# Mutating a minibinder against GrpE

The target is the nucleotide exchange factor GrpE from Nocardiopsis.

Target sequence: MNPDEPVAPPETETDPCQEALTRLGQLQDLFVRRLSEDRDKRHLIEDLSDRLRAAEDGVVQEYLTPFVIGAARIIDRIDARAFTEAEAGHPPGSPGEQHLAFVRSLGSELVSLLEQHGVEQVRARVDDPFDPHLHDMVHLHGARAAHGSLRVHAVLRRGFQYRSRLLRPVRVVASVAAEGTEHPAP

Starting binder: MSEPARLYYDYIVAAARGEVTDELRERFREAYDSITPEERDEVLDEYRRWREENPDAGPADDA

In silico complex, binder last:
């Protein structure tokens, strides 16, 4: 009662050509997946960068700008009071002179607080070139000598910026002046 | 005169009259970089001619 079962056949060897085709298919799949992952990562980085920029702009617009405009209005009132007290010509050591010094110190402290948080004054000096990206001209000082270019004649109100973003332009009186020094002061 | 240069002229004339509006200022700010230095000189020359023809139109404090 012996079954005539043959010895198990030798283990079948894999066809070398079929194995090479399988490996090439696997490499192709890995290559396609890597290209897709790189594209997806690049799109994600671009999307996150766009979201971050929008969030930063939103914070500046919603919180920083209104705060700085409010502070700037207080500075404008301090500047106006300091101007009036300076015109009064208070004697040295008088209560009027002490009041003027106090008013100026408040203005300086508030400006310094803004600067500590990255809010800088916009440059505006007499004879600076007029720059509409930084300055609002509300008056043109009429001069008979109309040759040259627009220059700052007087500064009426301070401007403020945050990391080169203009929060409030400088309010100026401009004039047309003959060309002289074209360079910014050192 | 180009449209940016015309805005520049209008802005200067309005400033001389004390009549600058927010709309005019914003339109000019957007157009300023389109104005060549030669066009800016032309605008200032045209303003000077206008000023000579309209000496009473500007502010009272001429220098």

Every structure and binding effect described here is a computed prediction, and none has been measured.

## Tyr32Arg + Arg48Ser

Would you expect Tyr32Arg + Arg48Ser to help this binder engage the target? No, it should hinder engagement severely. In the starting binder, Tyr32 on helix 2 rests against the target's Pro132, and Arg48 on helix 3 against its Ala146 and His147. The variant has no reliable pose. Aromatic rings stack well on proline and serine has little reach, so either mutation could be responsible.

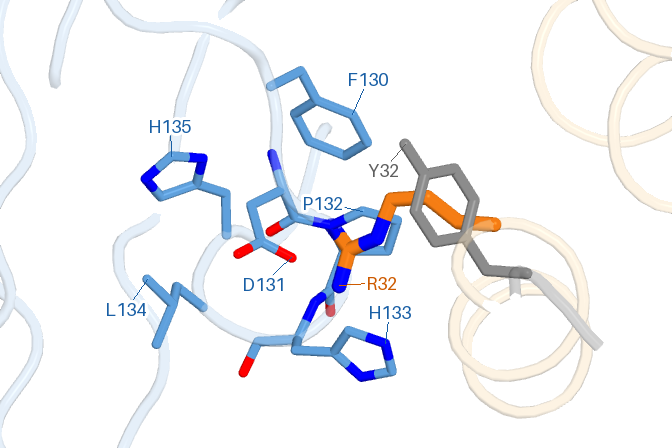
Tyr32Arg overlaid on the earlier pose near target Pro132 and His133, with the old side chain gray, the new one orange and target residues blue. These views use one predicted model apiece and draw its polar contacts as dashes; the text follows the consensus of the predictions, so the two can differ.

## Tyr47His + Arg48Glu

What is the predicted effect of Tyr47His + Arg48Glu on binding? Negative. On helix 3, Tyr47 covers the target's Leu140, which the smaller, more polar histidine only grazes. Glu48 gives up arginine's packing and just brushes target Arg144 and Ala145. The thinner contact probably explains the decline.

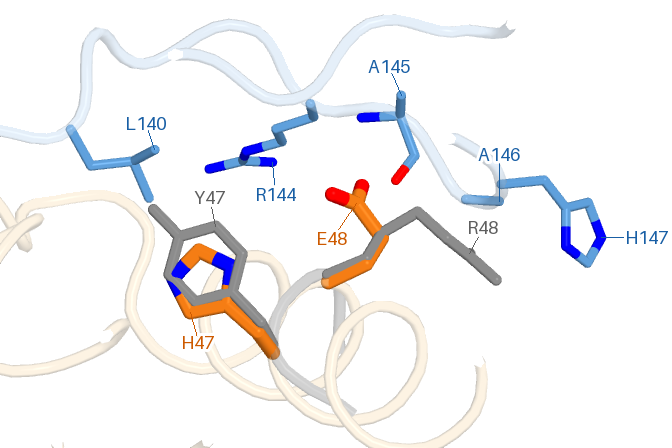
Tyr47His + Arg48Glu beside target Leu140 and Arg144 to His147.

## Arg29His + Asp33Asn

What does Arg29His + Asp33Asn do to predicted affinity? It lowers it sharply. On helix 2, Arg29 hydrogen-bonds to the backbone of target Pro132 and forms a salt bridge with target Asp136, while Asp33 hydrogen-bonds to target His133. No dependable pose remains, perhaps because removing both charges weakens this polar network.

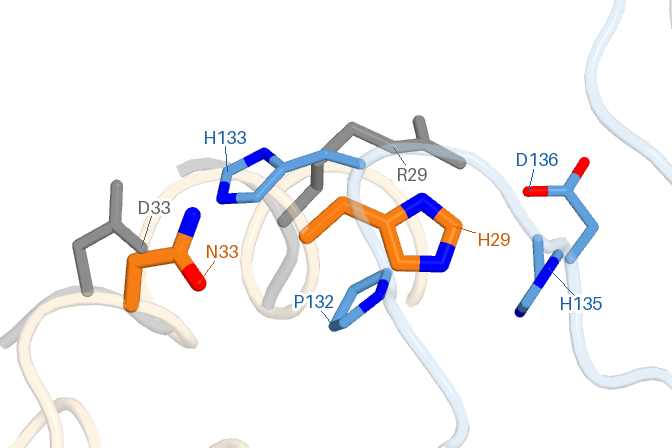
Arg29His + Asp33Asn overlaid on the earlier pose near target Pro132, His133 and Asp136.

## Tyr32Phe + Arg51Trp

Would you expect Tyr32Phe + Arg51Trp to loosen the binder's hold? Yes, the modelled hold loosens. Phe32 still lies against target Pro132, and position 51 on helix 3 merely trades a glancing contact with target Gly142 for others with Ala143 and Arg144. The contacts offer no clear explanation.

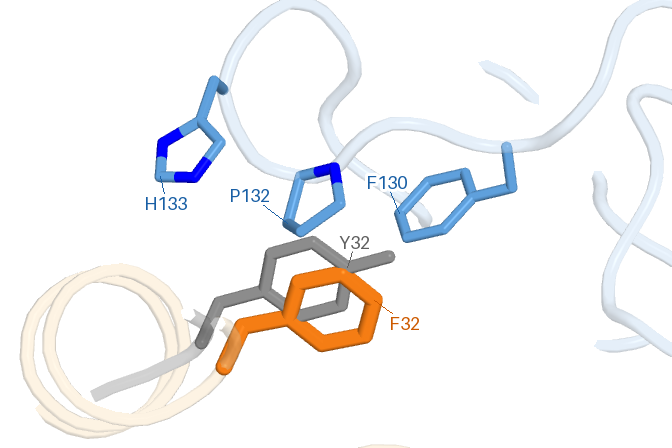
Tyr32Phe beside target Phe130, Pro132 and His133.

## Ile12Tyr + Ala15Val

Should Ile12Tyr + Ala15Val help the binder engage the target? Yes, it is predicted to help, and the variant becomes the running best. Both positions lie on helix 1. Ile12 touches only target Leu150, whereas Tyr12 spans Leu140 too. Val15 keeps the packing on target Met137 and His139 and adds Val138, though the backbone hydrogen bond to Leu140 goes.

Larger side chains plausibly cover this hydrophobic patch better. The pose also shifts, letting binder Tyr32 and Arg40 hydrogen-bond to the target backbone at Phe130 and Gly148, respectively.

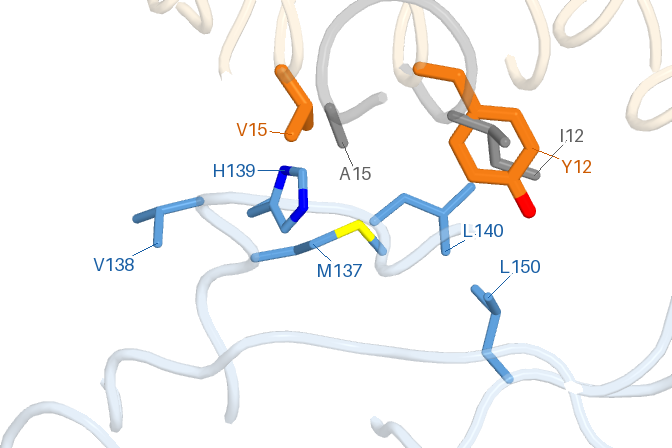
Ile12Tyr + Ala15Val beside target Met137 to Leu140 and Leu150.

## Tyr12Asn + Phe28Gln + Arg29Asn

How does Tyr12Asn + Phe28Gln + Arg29Asn affect predicted binding? Very negatively. In the running best, Tyr12 covers the target's two leucines, Phe28 on helix 2 meets its Pro132, and Arg29 lies along Pro132 and His133. The variant finds no convincing pose, and polar amides are probably poor substitutes for so much packing surface.

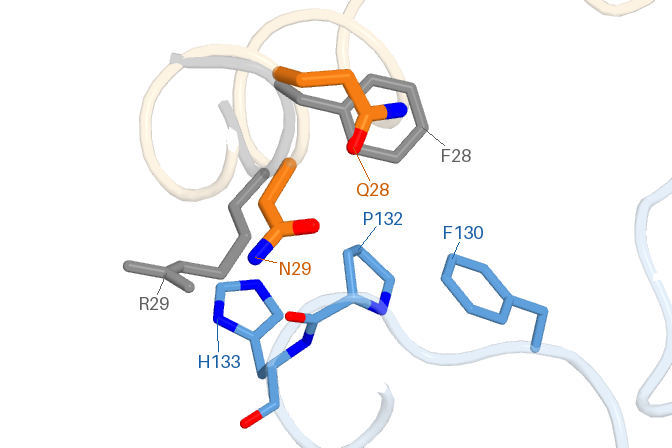
Phe28Gln and Arg29Asn overlaid on the earlier pose near target Phe130, Pro132 and His133.

## Arg25Tyr + Arg29Tyr

Where does Arg25Tyr + Arg29Tyr take predicted affinity? Far down, with no trustworthy pose. Arg25 on helix 2 forms a salt bridge with target Asp136, which neutral tyrosine cannot reproduce. A rigid ring may also fit target Pro132 and His133 less well than the flexible Arg29.

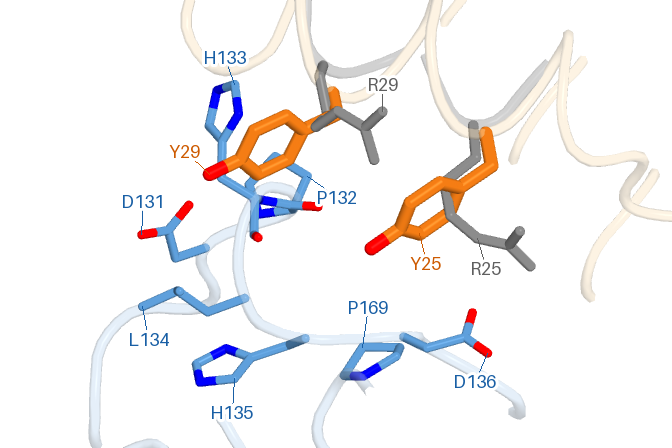
Arg25Tyr + Arg29Tyr overlaid on the earlier pose near target Pro132, His133 and Asp136.

## Tyr32Thr + Arg40Tyr

Would you expect Tyr32Thr + Arg40Tyr to weaken the hold? Yes, the predicted hold is much weaker, and the pose becomes uncertain. Threonine is probably too short to match Tyr32's contacts with target Phe130 and Pro132. Arg40 on helix 3 had engaged target Gly148 and Ser149 and formed a salt bridge with Glu179. The two effects cannot be separated here.

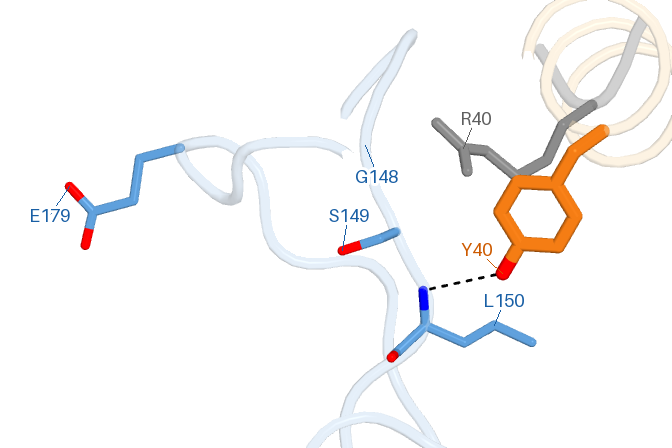
Arg40Tyr beside target Gly148 to Leu150 and Glu179.

## Tyr12Trp + Tyr32Phe

Is Tyr12Trp + Tyr32Phe likely to help engagement? No, it should hinder it greatly. Both positions stay aromatic, yet no credible pose emerges. Tryptophan may crowd target Leu140 and Leu150, while phenylalanine lacks the hydroxyl that presumably bonds Tyr32 to the backbone of target Phe130.

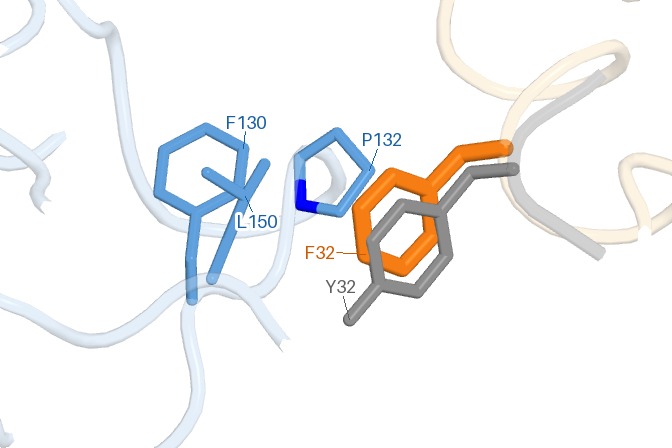
Tyr32Phe with target Phe130, Pro132 and Leu150.

## Arg48Val + Ala60Gly + Asp61Lys

What is the computed effect of Arg48Val + Ala60Gly + Asp61Lys on binding? Strongly negative. Arg48 hydrogen-bonds to the backbone of target Ala145 and Ala146. In the binder's tail, Ala60 skims target His139 and Asp61 meets Gly142. None of the replacements keeps a lasting contact, the pose moves, and binder Pro59 leaves His139, suggesting that this edge of the interface comes loose.

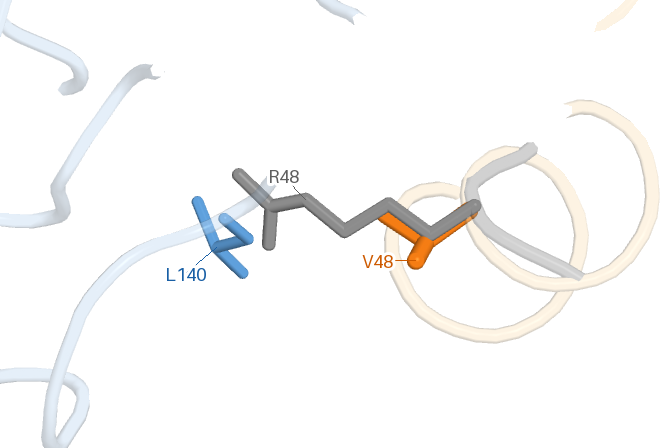
Arg48Val near target Leu140, with the old binder overlaid on the new pose.

## Leu44Tyr + Arg48Gln

What does Leu44Tyr + Arg48Gln do to predicted affinity? It raises it, giving a new running best. On helix 3, Leu44 touches target His147 and Val176. Tyr44 keeps Val176, exchanges His147 for Leu140 and Ala146, and hydrogen-bonds to the backbone of Ala143. Gln48 drops arginine's backbone bonds and settles against target Arg144. Tyrosine's ring and polar tip seem suited to a site where hydrophobic strands meet a loop, though either mutation may contribute.

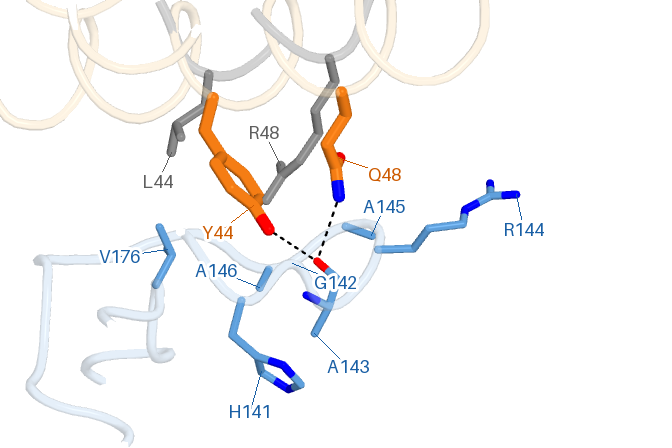
Leu44Tyr + Arg48Gln beside target Ala143, Arg144, Ala146 and Val176.

## Phe28Leu + Arg40Tyr + Ala63Arg

Would you expect Phe28Leu + Arg40Tyr + Ala63Arg to loosen the hold? Yes, the modelled hold loosens drastically. Phe28 had packed against target Pro132 and Arg40 against Gly148 and Ser149, while the terminal Ala63 had no consistent contact. Without a reliable pose for the variant, the cause stays unclear.

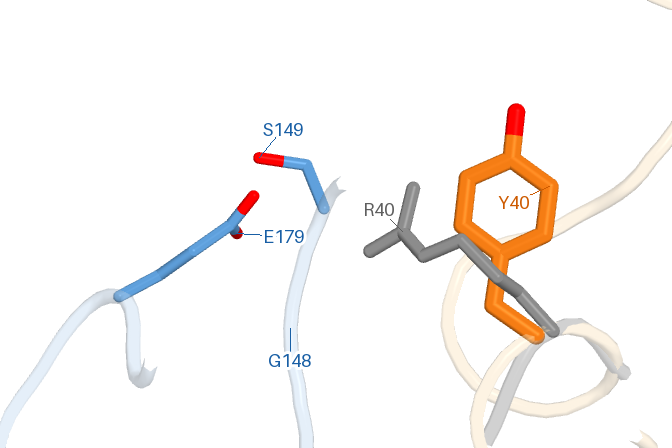
Arg40Tyr overlaid on the earlier pose near target Gly148, Ser149 and Glu179.

## Tyr12Leu + Asp45Ala

Should Tyr12Leu + Asp45Ala aid engagement? No, it is predicted to hinder it. Leu12 keeps target Leu140 but swaps Leu150 for Met137. On helix 3, Ala45 loses aspartate's hydrogen bond and packing with target His147. Binder Tyr32 also loses its hydrogen bond and Arg40 its packing, and these losses may outweigh the new packing by binder Tyr8, Arg25 and Phe28.

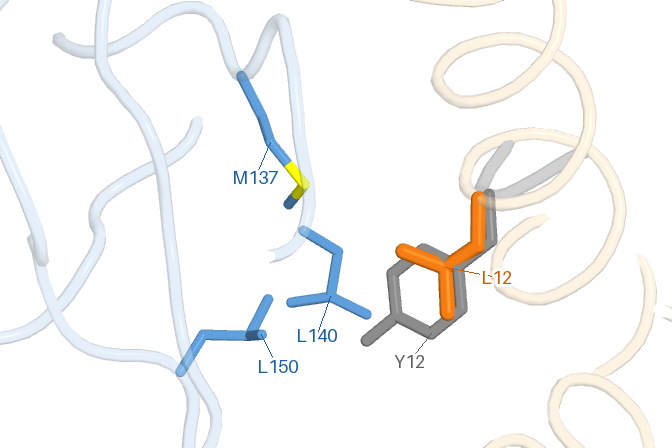
Tyr12Leu beside target Met137, Leu140 and Leu150.

## Tyr8Leu + Tyr12Leu

How does Tyr8Leu + Tyr12Leu affect predicted binding? Neutrally, so the running best stays. Position 8 on helix 1 only brushes target Leu150 with either side chain. Leu12 again covers target Met137 and Leu140, and contacts elsewhere are both gained and lost. Leucine thus seems acceptable at 12, which points tentatively to Asp45Ala as the cost in the previous trial.

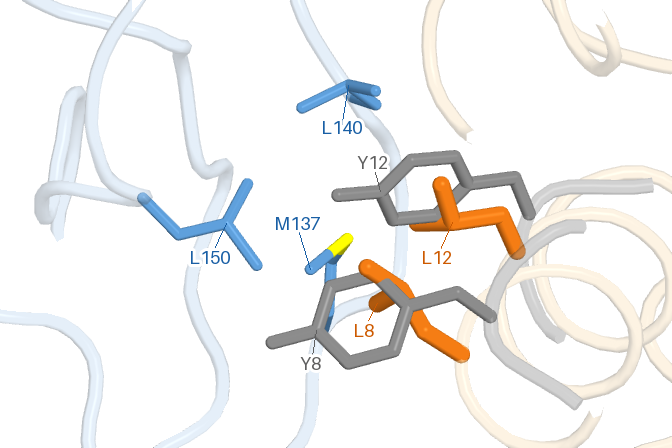
Tyr8Leu + Tyr12Leu beside target Met137, Leu140 and Leu150.

## Glu39Asp + Arg40Tyr

What happens to predicted affinity with Glu39Asp + Arg40Tyr? It falls steeply, and the pose is unresolved. Glu39 on helix 3 has no regular target contact, whereas Arg40 hydrogen-bonds to the backbone of target Gly148. Losing that bond might matter in this setting, but so might aspartate's weaker preference for helices.

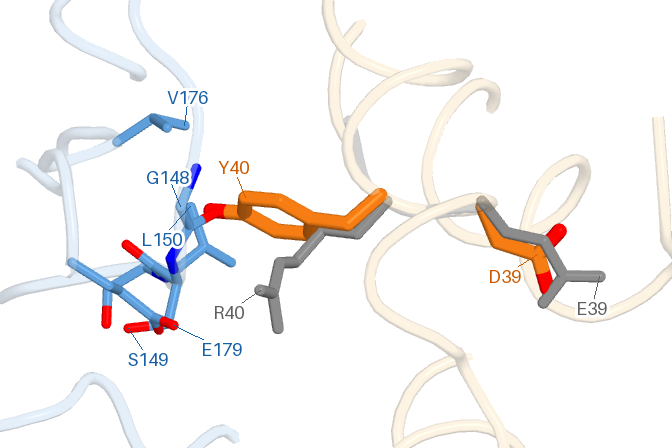
Glu39Asp + Arg40Tyr overlaid on the earlier pose near target Gly148 to Leu150 and Glu179.

## Tyr32Leu + Arg40Leu

Would Tyr32Leu + Arg40Leu be expected to slacken the hold? Yes, considerably, with no dependable pose predicted. The original side chains reach the target backbone at Phe130 and Gly148. Leucine's side chain cannot hydrogen-bond, and it probably covers target Pro132 less well than a flat ring.

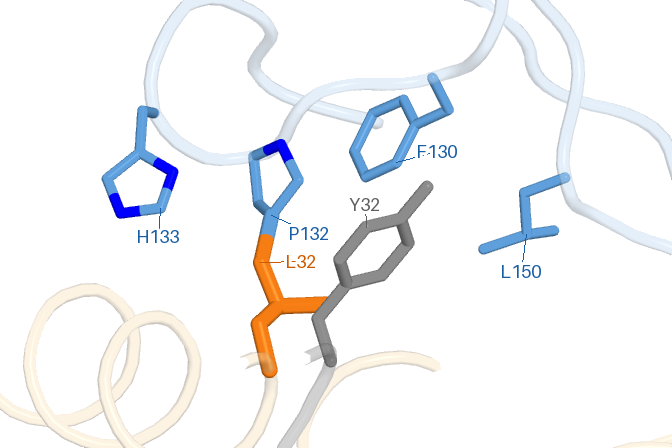
Tyr32Leu with target Phe130, Pro132, His133 and Leu150.

## Asp10Ala + Phe28Leu + Arg40Tyr

Would you expect Asp10Ala + Phe28Leu + Arg40Tyr to help engagement? Yes, it should help, and this variant becomes the running best. Leu28 preserves the packing on target Pro132. Tyr40 gives up target Gly148 and lies across Ser149 and Leu150, a reasonable partner for a ring. Binder Tyr11 gains packing on target Phe130 and a hydrogen bond to the Met137 backbone, while binder Tyr32 and Asp45 lose their hydrogen bonds.

Position 10 on helix 1 makes no lasting contact either way. Yet Phe28Leu + Arg40Tyr fared far worse with Ala63Arg as the third mutation. Alanine may steady helix 1, but the contacts do not explain the reversal.

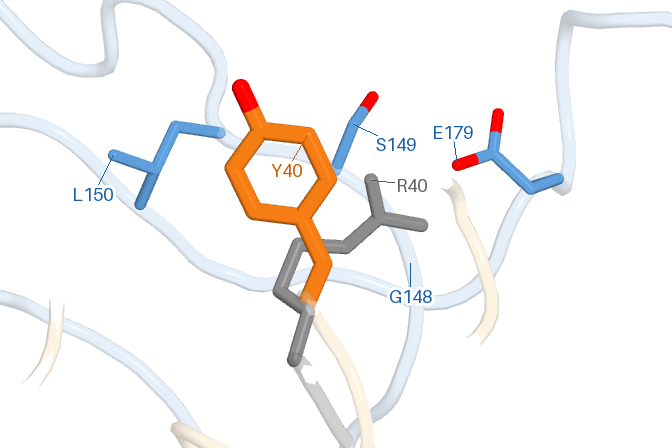
Arg40Tyr beside target Gly148 to Leu150 and Glu179.

## Tyr8Leu + Pro59Ala

What is the predicted effect of Tyr8Leu + Pro59Ala on binding? Heavily negative. Tyr8 now packs against target Leu150, and Pro59 in the tail against His139. Neither replacement holds its contact, the pose shifts, and binder Tyr32 leaves target Asp131 and His133. Tyr8Leu appeared in a neutral pair earlier, so either the rigid proline matters or Tyr8 has become more important.

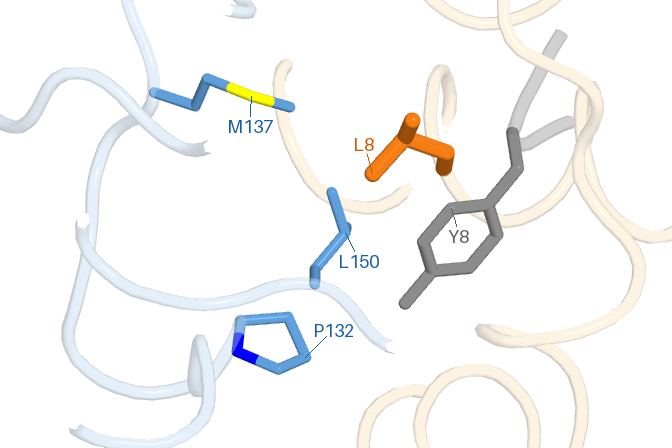
Tyr8Leu with target Pro132, Met137 and Leu150.

## The resulting design

The best design carries Ile12Tyr + Ala15Val, Leu44Tyr + Arg48Gln and Asp10Ala + Phe28Leu + Arg40Tyr. It is predicted to bind far better than the starting binder, with a confidently modelled interface.

Final binder: MSEPARLYYAYYVAVARGEVTDELRERLREAYDSITPEEYDEVYDEYQRWREENPDAGPADDA

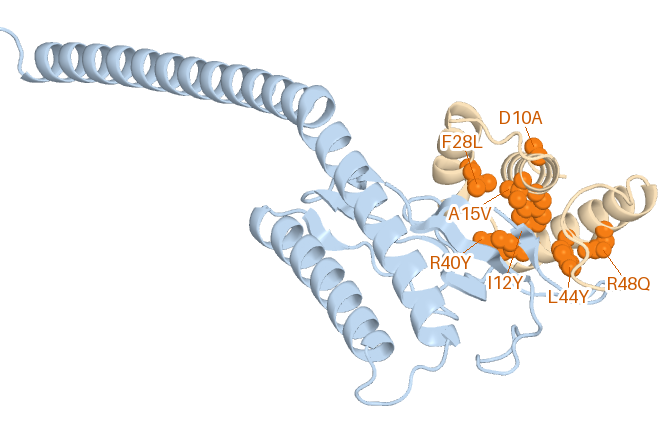
The final complex, with the target pale blue, the binder pale orange and side chains that differ from the start as orange spheres.

## What this target wants

The predictions favor broad coverage of the target's Met137, Leu140, Leu150 and Val176, supplied by binder tyrosines at 8, 11, 12, 40, 44 and 47, with valine at 15. Leucine seems tolerable at 12, and tyrosine at 40 depends on the accompanying mutations.

Around target Pro132, they favor tyrosine at binder position 32, a hydrophobic residue at 28 and arginine at 29, with Arg25 pairing with target Asp136. At the other edge, binder Gln48 and Glu52 meet target Arg144, while Pro59 and Asp61 hold the tail against target His139 and Gly142.

They argue against replacing the binder's Tyr32 or Arg29, putting polar amides in the hydrophobic contacts, or stripping the tail of its contacts. Every trial combines mutations, so these preferences for individual positions remain inferences.